The target is the zinc-binding domain of primase-helicase.

Target sequence: MKPMMGSNGLLECHKCGSLDVYACVKGSAWIIECNDCGKKGGEYLRLCTAVRSWNTRGGQLYTVEDYKHDALERKHGL

Starting antibody Fv, numbered sequentially along each chain: VH: QVQLQESGPGLVKPSQTLSLTCSFSGFSLSASGIAVGWIRQPSGKGLEWLAMIGGGGMEQYNPSLKSRLTISKDTSKNQVSLKITSVTAADTAVYFCARVYDDYFDYWGQGTLVTVSS VL: DIQMTQSTSSLSASVGDRVTITCRASQRIDGYLAWYQQKPGKAVKLLIYYADKLQSGVPSRFSGSGSGTDYTLTISSLQQEDFATYFCQQYFDNLPTFGQGTKLEIK

Predicted structure:
Amino acid sequence: MKPMMGSNGLLECHKCGSLDVYACVKGSAWIIECNDCGKKGGEYLRLCTAVRSWNTRGGQLYTVEDYKHDALERKHGL
Amino acid sequence: QVQLQESGPGLVKPSQTLSLTCSFSGFSLSASGIAVGWIRQPSGKGLEWLAMIGGGGMEQYNPSLKSRLTISKDTSKNQVSLKITSVTAADTAVYFCARVYDDYFDYWGQGTLVTVSS
Amino acid sequence: DIQMTQSTSSLSASVGDRVTITCRASQRIDGYLAWYQQKPGKAVKLLIYYADKLQSGVPSRFSGSGSGTDYTLTISSLQQEDFATYFCQQYFDNLPTFGQGTKLEIK
């Protein structure tokens, strides 16, 4: 099943499925965290890298564009 | 003024561990978006990134070499060190340390040659 | 891995010439590209970051351009001290990769 993506462009937490996920700075690095269960992504110098890492599941990167196309397909009964 | 300088053994025998030290000045490793990294260049060949370490302890490694690499820091001495285990002739190269900002390298040391030879 | 290709390994030019060095990425890197100058026995110098931003202390004759997968470094009027090898590097992902280099030889 395709993971859900929040309006902030972050996928649901892999551990608990929460959409209450956010980016923060720790020291000199960016981390994505789940506010509900505390799951943390990897640490990266750039935010875009942290987001891409978080949004990769099973080797597949999920993008905002992927979700625009899926919504259009469901609307047209595909 | 930002400066970095590499220190290494010059000559290392096969199967041993190569240890390198980067001494730097003119910046803090704890600054946002900053890390110190290692890049190497075999003779007549291109540049290969090895590893980097941030002030908060973030470590990133080249996946093709990760099992042999250990990067560490000593913030009180403004030093970053790299160890490469089980060296072979393929590890003969000039080794550079560099300041990393947003994953590009804005200041480099002059490099130190390490030769792996019997 | 994102592979960076500099199709020209060596280039000859005269002082005063306009020189263009090219770099191509195996996928879109969206301007996350740096250019470096390497001279024998000296520290590598950053010239350009974010594809077109000039590093502090770099002469204004150096400029960068490009987007997507295709990028260029331009030296508007070649000087004697510009004899060097030039590398591109992508940082779109967290695995920095470099082009093979272009050696600029002054006639």
């Amino acid at each position: 099943m395709k993971p859900m993506m929040g309006s902030n462009g972050l996928l649901e937490c892999h551990k608990c499925g929460s959409l209450d996920v956010y980016a923060c700075v720790k020291g000199s690095a960016w981390i994505i965290e789940c506010n509900d269960c505390g799951k943390k992504g990897g640490e990266y110098l750039r935010l875009c890298t942290a987001v891409r890492s978080w949004n990769t599941r099973g080797g597949q990167l999920y993008t905002v564009e992927d979700y625009k196309h899926d919504a259009l397909e469901r609307k047209h009964g595909l | 003024q930002v400066q970095l300088q590499e220190s290494g053994p010059g000559l290392v025998k096969p199967s041993q561990t190569l240890s390198l030290t980067c001494s730097f000045s003119g910046f803090s490793l704890s600054a946002s978006g900053i890390a110190v990294g290692w890049i190497r260049q075999p003779s007549g060949k291109g540049l290969e990134w090895l590893a980097m370490i941030g002030g908060g302890g973030m470590e990133q490694y080249n996946p093709s070499l990760k099992s042999r690499l250990t990067i560490s820091k000593d913030t009180s001495k403004n030093q970053v060190s790299l160890k490469i285990t089980s060296v072979t002739a393929a590890d003969t190269a000039v080794y550079f340390c560099a300041r990393v900002y947003d994953d590009y390298f804005d200041y480099w040391g002059q490099g130190t040659l390490v030769t792996v030879s019997s | 891995d994102i592979q960076m290709t500099q199709s020209t390994s060596s280039l000859s030019a005269s002082v005063g010439d306009r020189v263009t060095i090219t770099c191509r990425a195996s996928q879109r890197i969206d301007g996350y590209l740096a250019w470096y100058q390497q001279k024998p026995g000296k520290a590598v110098k950053l010239l350009i970051y974010y594809a077109d931003k000039l590093q502090s202390g770099v002469p204004s004759r150096f400029s960068g351009s490009g987007s997507g997968t295709d990028y260029t470094l331009t030296i508007s009027s070649l000087q004697q001290e510009d004899f060097a090898t030039y590398f591109c590097q992508q940082y779109f992902d967290n695995l920095p990769t470099f082009g093979q280099g272009t050696k600029l030889e002054i006639k």

All structures and changes in binding described here are computed predictions, not measurements.

## Mutant 1: heavy S32L

Problem: Does the starting antibody gain or lose affinity with heavy S32L, in CDR-H1?

Solution: It gains predicted affinity. Serine only grazes target S28, whereas leucine packs against target V25, S28 and W30, probably burying nonpolar surface that serine cannot cover. Elsewhere, the heavy D102 backbone gains a hydrogen bond to target R46, and light Y32 meets target C48. This mutant becomes the template, the best design so far, on which further swaps are made.

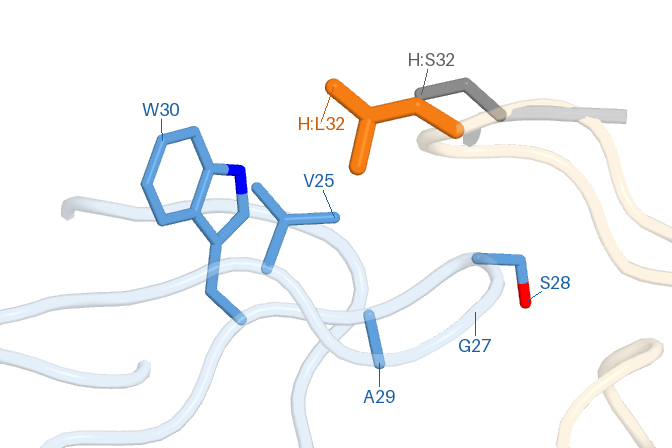
Heavy S32L beside target V25, G27, S28, A29 and W30, with the old side chain gray, the new one orange and target residues blue. Dashes in these pictures mark polar contacts in a single prediction; some don't hold up in repeat predictions, and the text doesn't count them.

## Mutant 2: heavy G33H, light Y91I

Problem: Do heavy G33H in CDR-H1 and light Y91I in CDR-L3 weaken the interaction?

Solution: Yes, the predicted interaction is far weaker, and the template stays. In the template, heavy G33 hydrogen-bonds backbone to backbone with target S28, and the light Y91 backbone bonds to target R46. The mutant has no reliable pose. Histidine may crowd a close backbone approach, but either swap could be responsible.

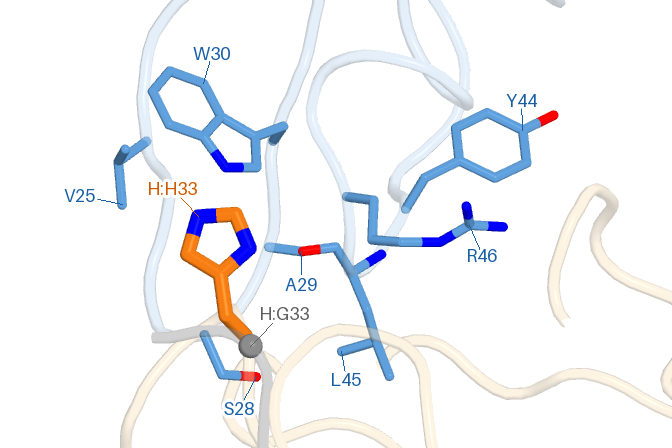
Heavy G33H laid onto the template's pose, with target V25, S28, A29, W30, Y44, L45 and R46.

## Mutant 3: heavy G57D

Problem: Evaluate heavy G57D, in CDR-H2: better binder, worse binder, or equivalent?

Solution: Equivalent, as modelled. Glycine makes no lasting contact, while aspartate forms a salt bridge with target K26 but sits near the like charge of target E43, so attraction and repulsion may cancel. The heavy M58 backbone gains a bond to target E43, but the heavy D102 bond to target R46 and the light Y32 contact with target C48 disappear. The swap is not kept.

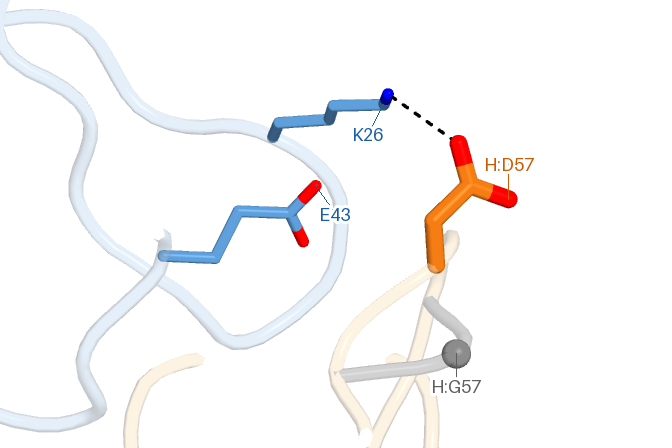
Heavy G57D with target K26 and E43.

## Mutant 4: heavy G55Y

Problem: Does heavy G55Y, in CDR-H2, sacrifice binding strength?

Solution: Yes, a great deal of predicted strength is lost, so the swap is dropped. The glycine backbone hydrogen-bonds to target S28, and with tyrosine no convincing complex emerges. The loop may need glycine's small size or unusual backbone angles.

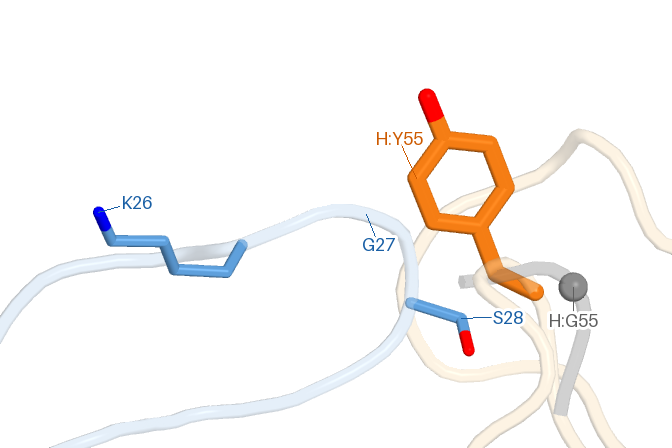
Heavy G55Y laid onto the template's pose, with target K26, G27 and S28.

## Mutant 5: heavy L29T, light D93Y

Problem: Is affinity gained or lost with heavy L29T in CDR-H1 and light D93Y in CDR-L3?

Solution: Predicted affinity falls steeply, and neither swap is kept. Heavy L29 only brushes target S28, while the light D93 backbone bonds to target R46. The mutant cannot be placed with confidence. Trading an acid for a bulky ring near that arginine is a plausible cause, though the pair leaves this unresolved.

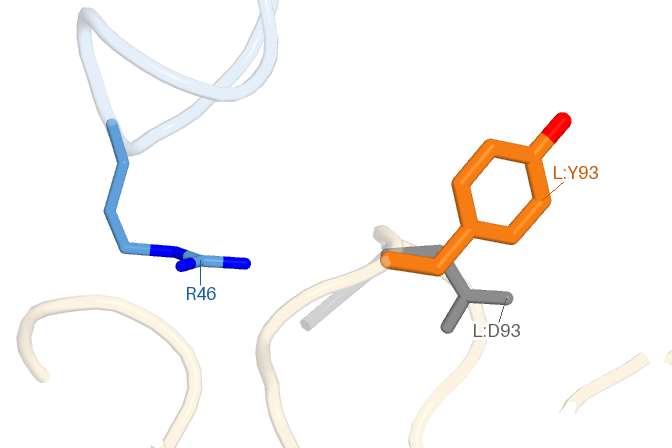
Light D93Y laid onto the template's pose, with target R46.

## Mutant 6: heavy G54F, heavy D102W

Problem: Do heavy G54F in CDR-H2 and heavy D102W in CDR-H3 weaken the interaction?

Solution: Yes, severely, according to the prediction. Heavy G54 lightly touches target S28, and heavy D102 lies against target R46 and bonds to it through its backbone. No dependable pose remains. Either large ring might overfill its site, and the template is unchanged.

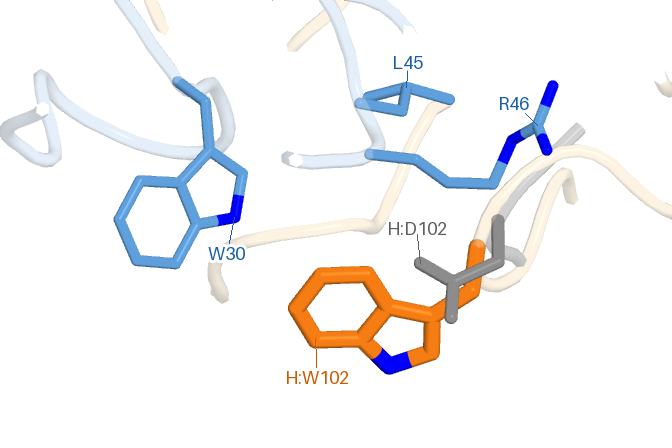
Heavy D102W laid onto the template's pose, with target W30, L45 and R46.

## Mutant 7: light N94I

Problem: Does light N94I, in CDR-L3, make a better, worse or equivalent binder?

Solution: An equivalent one, by prediction. Asparagine and isoleucine both rest against target Y44, which suggests that this contact gains little from a more hydrophobic partner. The template keeps asparagine.

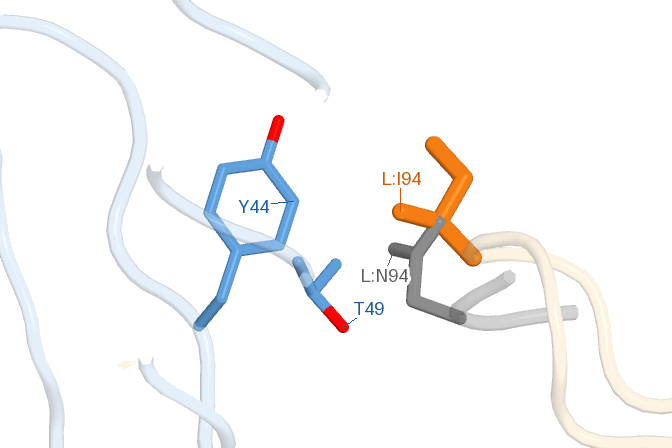
Light N94I with target Y44 and T49.

## Mutant 8: light Y32T

Problem: Does light Y32T, in CDR-L1, sacrifice binding strength?

Solution: No, computed strength is roughly preserved. Tyrosine leans on target C48, whereas threonine just reaches target R46. Heavy D103 stops packing against target R46, and heavy M58 picks up target Y44. The ring seems dispensable, but the swap is not carried forward.

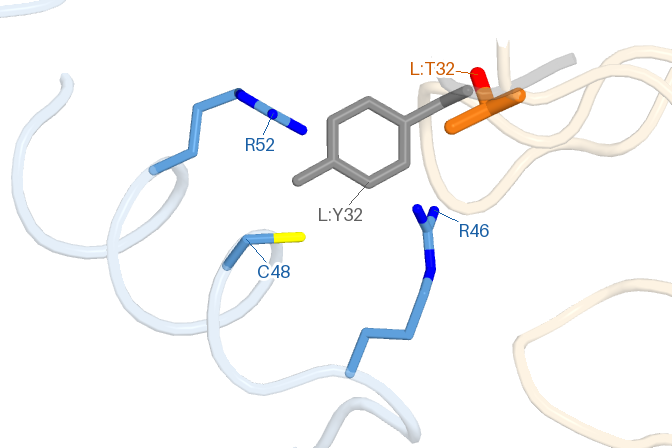
Light Y32T with target R46, C48 and R52.

## Mutant 9: heavy G33S

Problem: Does the heavy G33S mutant gain or lose affinity?

Solution: It loses much of its predicted affinity and is discarded. Glycine pairs its backbone with that of target S28, but serine yields no trustworthy pose. Since even a small side chain does this alone, CDR-H1 probably needs glycine here, and heavy G33H could have been enough to explain mutant 2.

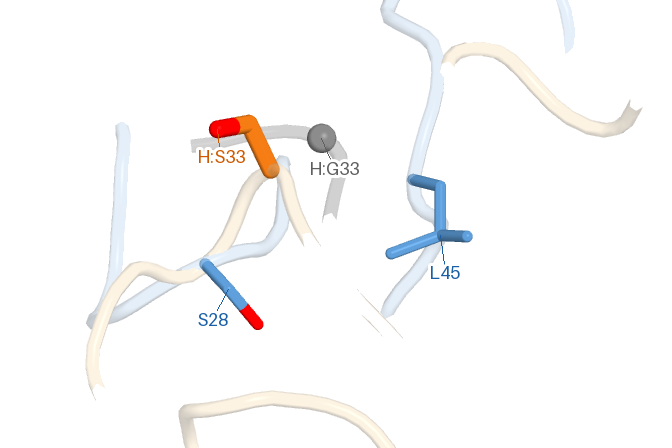
Heavy G33S laid onto the template's pose, with target S28 and L45.

## Mutant 10: heavy D103F

Problem: Does heavy D103F, in CDR-H3, weaken the interaction?

Solution: Yes, it greatly weakens the modelled interaction. Aspartate packs against target L45 and R46 and forms a salt bridge with the arginine. Phenylalanine gives no settled pose, probably because it removes the charge pairing while adding bulk. Aspartate stays.

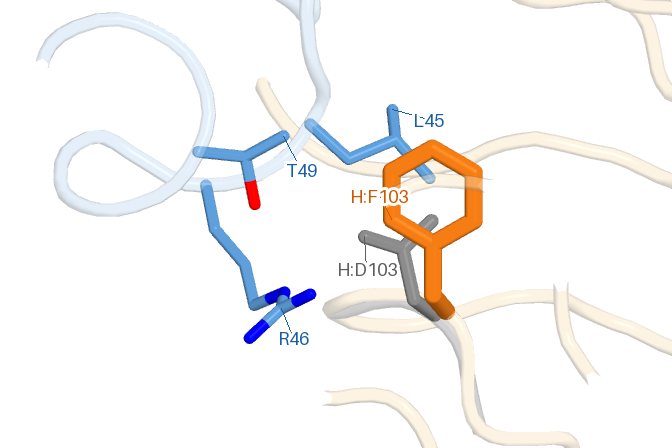
Heavy D103F laid onto the template's pose, with target L45, R46 and T49.

## Mutant 11: heavy I34R

Problem: Evaluate heavy I34R, in CDR-H1: better, worse, or equivalent?

Solution: Equivalent in predicted binding, and not adopted. Isoleucine bonds through its backbone to target S28, while arginine skims target E43 in a different pose. The tie therefore does not show that arginine fits the original arrangement.

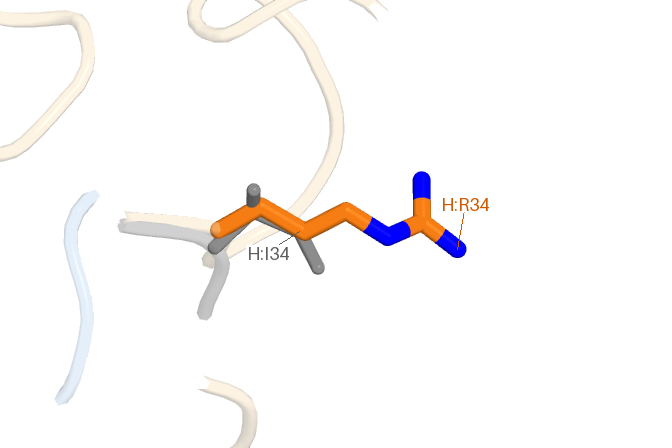
Heavy I34R, with the old binder laid onto the new pose and no target residue close enough to draw.

## Mutant 12: heavy M58Y

Problem: Does heavy M58Y, in CDR-H2, sacrifice binding strength?

Solution: No, predicted strength improves, and this mutant becomes the template. Both side chains pack against target E43 and L45, so the explanation may lie elsewhere. The backbones of heavy L29, A31 and G55 gain hydrogen bonds to target S28. In exchange, heavy L32 loses its packing with target S28, heavy Q60 its bond to the target E43 backbone, and heavy V100 its contact with target L45. The more rigid ring may settle the loops more favorably around target S28.

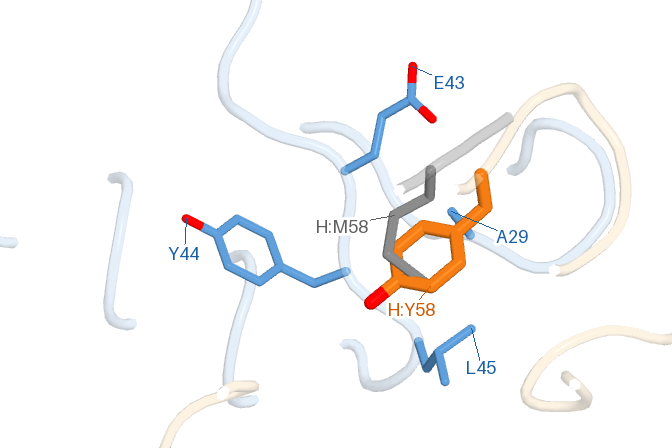
Heavy M58Y with target A29, E43, Y44 and L45.

## Mutant 13: heavy I34W

Problem: Does heavy I34W, in CDR-H1, raise or lower affinity?

Solution: It lowers predicted affinity sharply, so isoleucine stays. The template's backbone bonds to target S28 here, but the mutant finds no clear pose. As arginine also fails to preserve the original pose, isoleucine may help support the loop's shape.

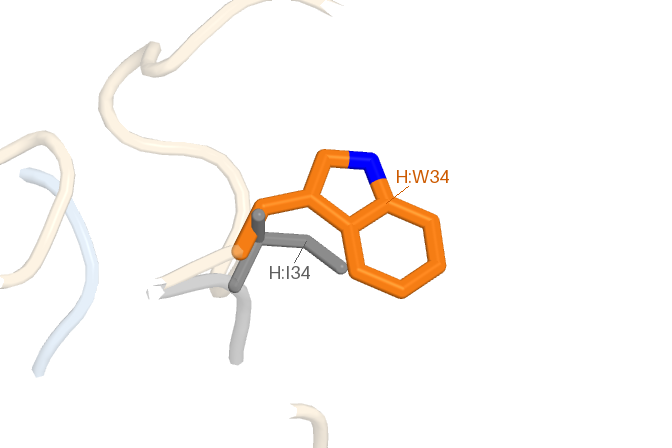
Heavy I34W laid onto the template's pose, with no target residue close enough to draw.

## Mutant 14: light Y91H

Problem: Does light Y91H, in CDR-L3, weaken the interaction?

Solution: Yes, the computed interaction weakens, and the swap is dropped. Histidine retains tyrosine's backbone bond to target R46. However, that arginine loses its packing with heavy D103 and its bond from the light D93 backbone, gaining only contact with light Y32. Tyrosine appears to help organize the residues around it.

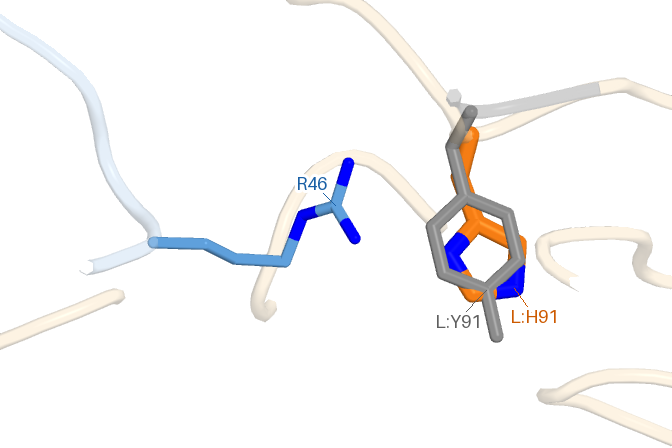
Light Y91H with target R46.

## Mutant 15: heavy L29E, heavy D102N

Problem: Evaluate heavy L29E in CDR-H1 with heavy D102N in CDR-H3: better, worse, or equivalent?

Solution: A better binder, by prediction, and both swaps enter the template. Heavy E29 keeps the backbone bond to target S28, and heavy N102 keeps both the backbone bond and the packing with target R46. These unchanged contacts do not explain the gain, and neither swap can be credited alone.

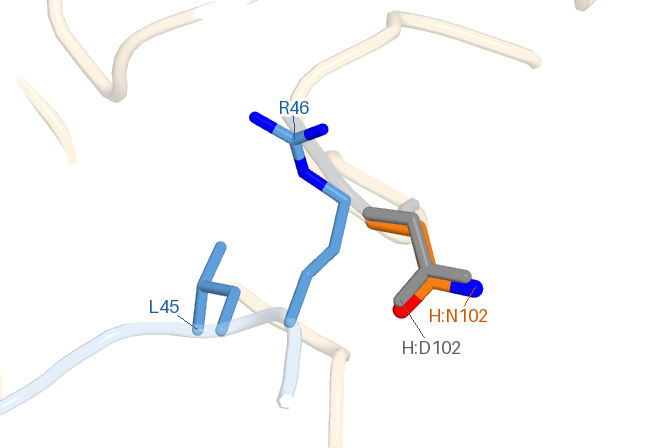
Heavy D102N with target L45 and R46.

## Mutant 16: heavy N102Y, light F92K

Problem: Do heavy N102Y in CDR-H3 and light F92K in CDR-L3 sacrifice binding strength?

Solution: Yes, expected strength drops heavily, and neither is kept. Heavy N102 holds target R46, while light F92 bonds through its backbone to target R46 and R52 and packs against the latter. The mutant lacks a credible pose. Lysine may repel the arginines, or tyrosine may crowd the site.

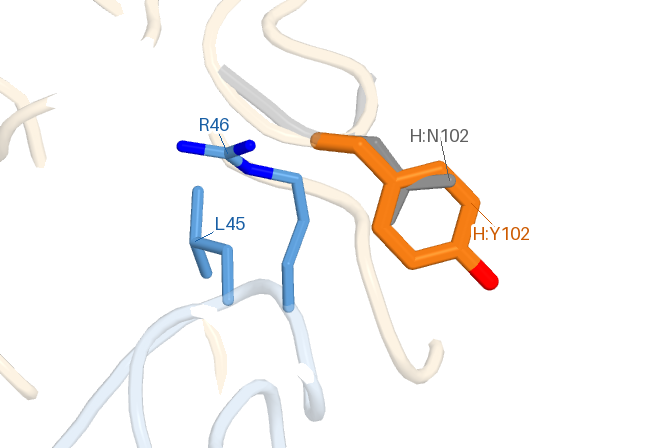
Heavy N102Y laid onto the template's pose, with target L45 and R46.

## Mutant 17: heavy G57E, heavy N102P

Problem: Is affinity gained or lost with heavy G57E in CDR-H2 and heavy N102P in CDR-H3?

Solution: Much predicted affinity is lost, so the template stands. Heavy G57 hardly meets target E43, whereas heavy N102 packs and bonds with target R46. The mutant's placement is uncertain. Proline could distort the bonding backbone, and the tolerance of heavy G57D points toward it, but neither swap is tested alone.

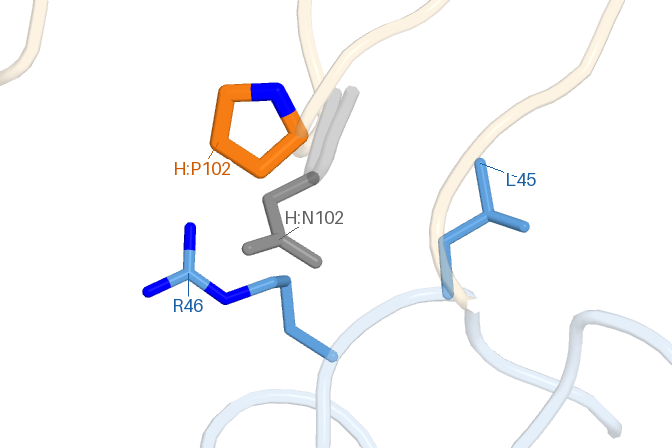
Heavy N102P with target L45 and R46.

## What the target favors

The best design is mutant 15, carrying heavy L29E, S32L, M58Y and D102N. It is predicted to bind far better than the start, with moderate confidence in its modelled interface.

Final sequence: VH: QVQLQESGPGLVKPSQTLSLTCSFSGFSESALGIAVGWIRQPSGKGLEWLAMIGGGGYEQYNPSLKSRLTISKDTSKNQVSLKITSVTAADTAVYFCARVYNDYFDYWGQGTLVTVSS VL: DIQMTQSTSSLSASVGDRVTITCRASQRIDGYLAWYQQKPGKAVKLLIYYADKLQSGVPSRFSGSGSGTDYTLTISSLQQEDFATYFCQQYFDNLPTFGQGTKLEIK

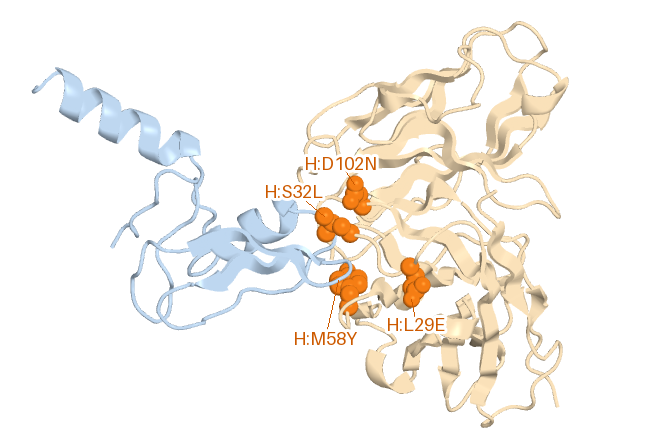
The whole final complex, with the target pale blue, the binder pale orange and the side chains that differ from the start as orange spheres.

The predictions favor a binder that grips target S28 and R46, largely through its backbone. Heavy E29, A31, G33, I34 and G55 bond to target S28, an arrangement that seems to need glycine at heavy 33 and 55 and to suit isoleucine at heavy 34. Target R46 is held by the backbones of heavy N102 and light Y91, F92 and D93, and by the charge of heavy D103. Here the predictions favor aspartate at heavy 103, tyrosine at light 91 and, less certainly, a small polar residue at heavy 102.

Around these anchors, they favor leucine at heavy 32 against target V25 and W30, and tyrosine at heavy 58 against target E43 and L45. Heavy 57, light 32 and light 94 tolerate the single swaps tried. The changes to avoid are side chains at heavy 33 or 55 and large rings at heavy 34 or 103. On the weaker evidence of paired swaps, the same goes for rings at heavy 54, heavy 102 or light 93, proline at heavy 102, and positive charge at light 92.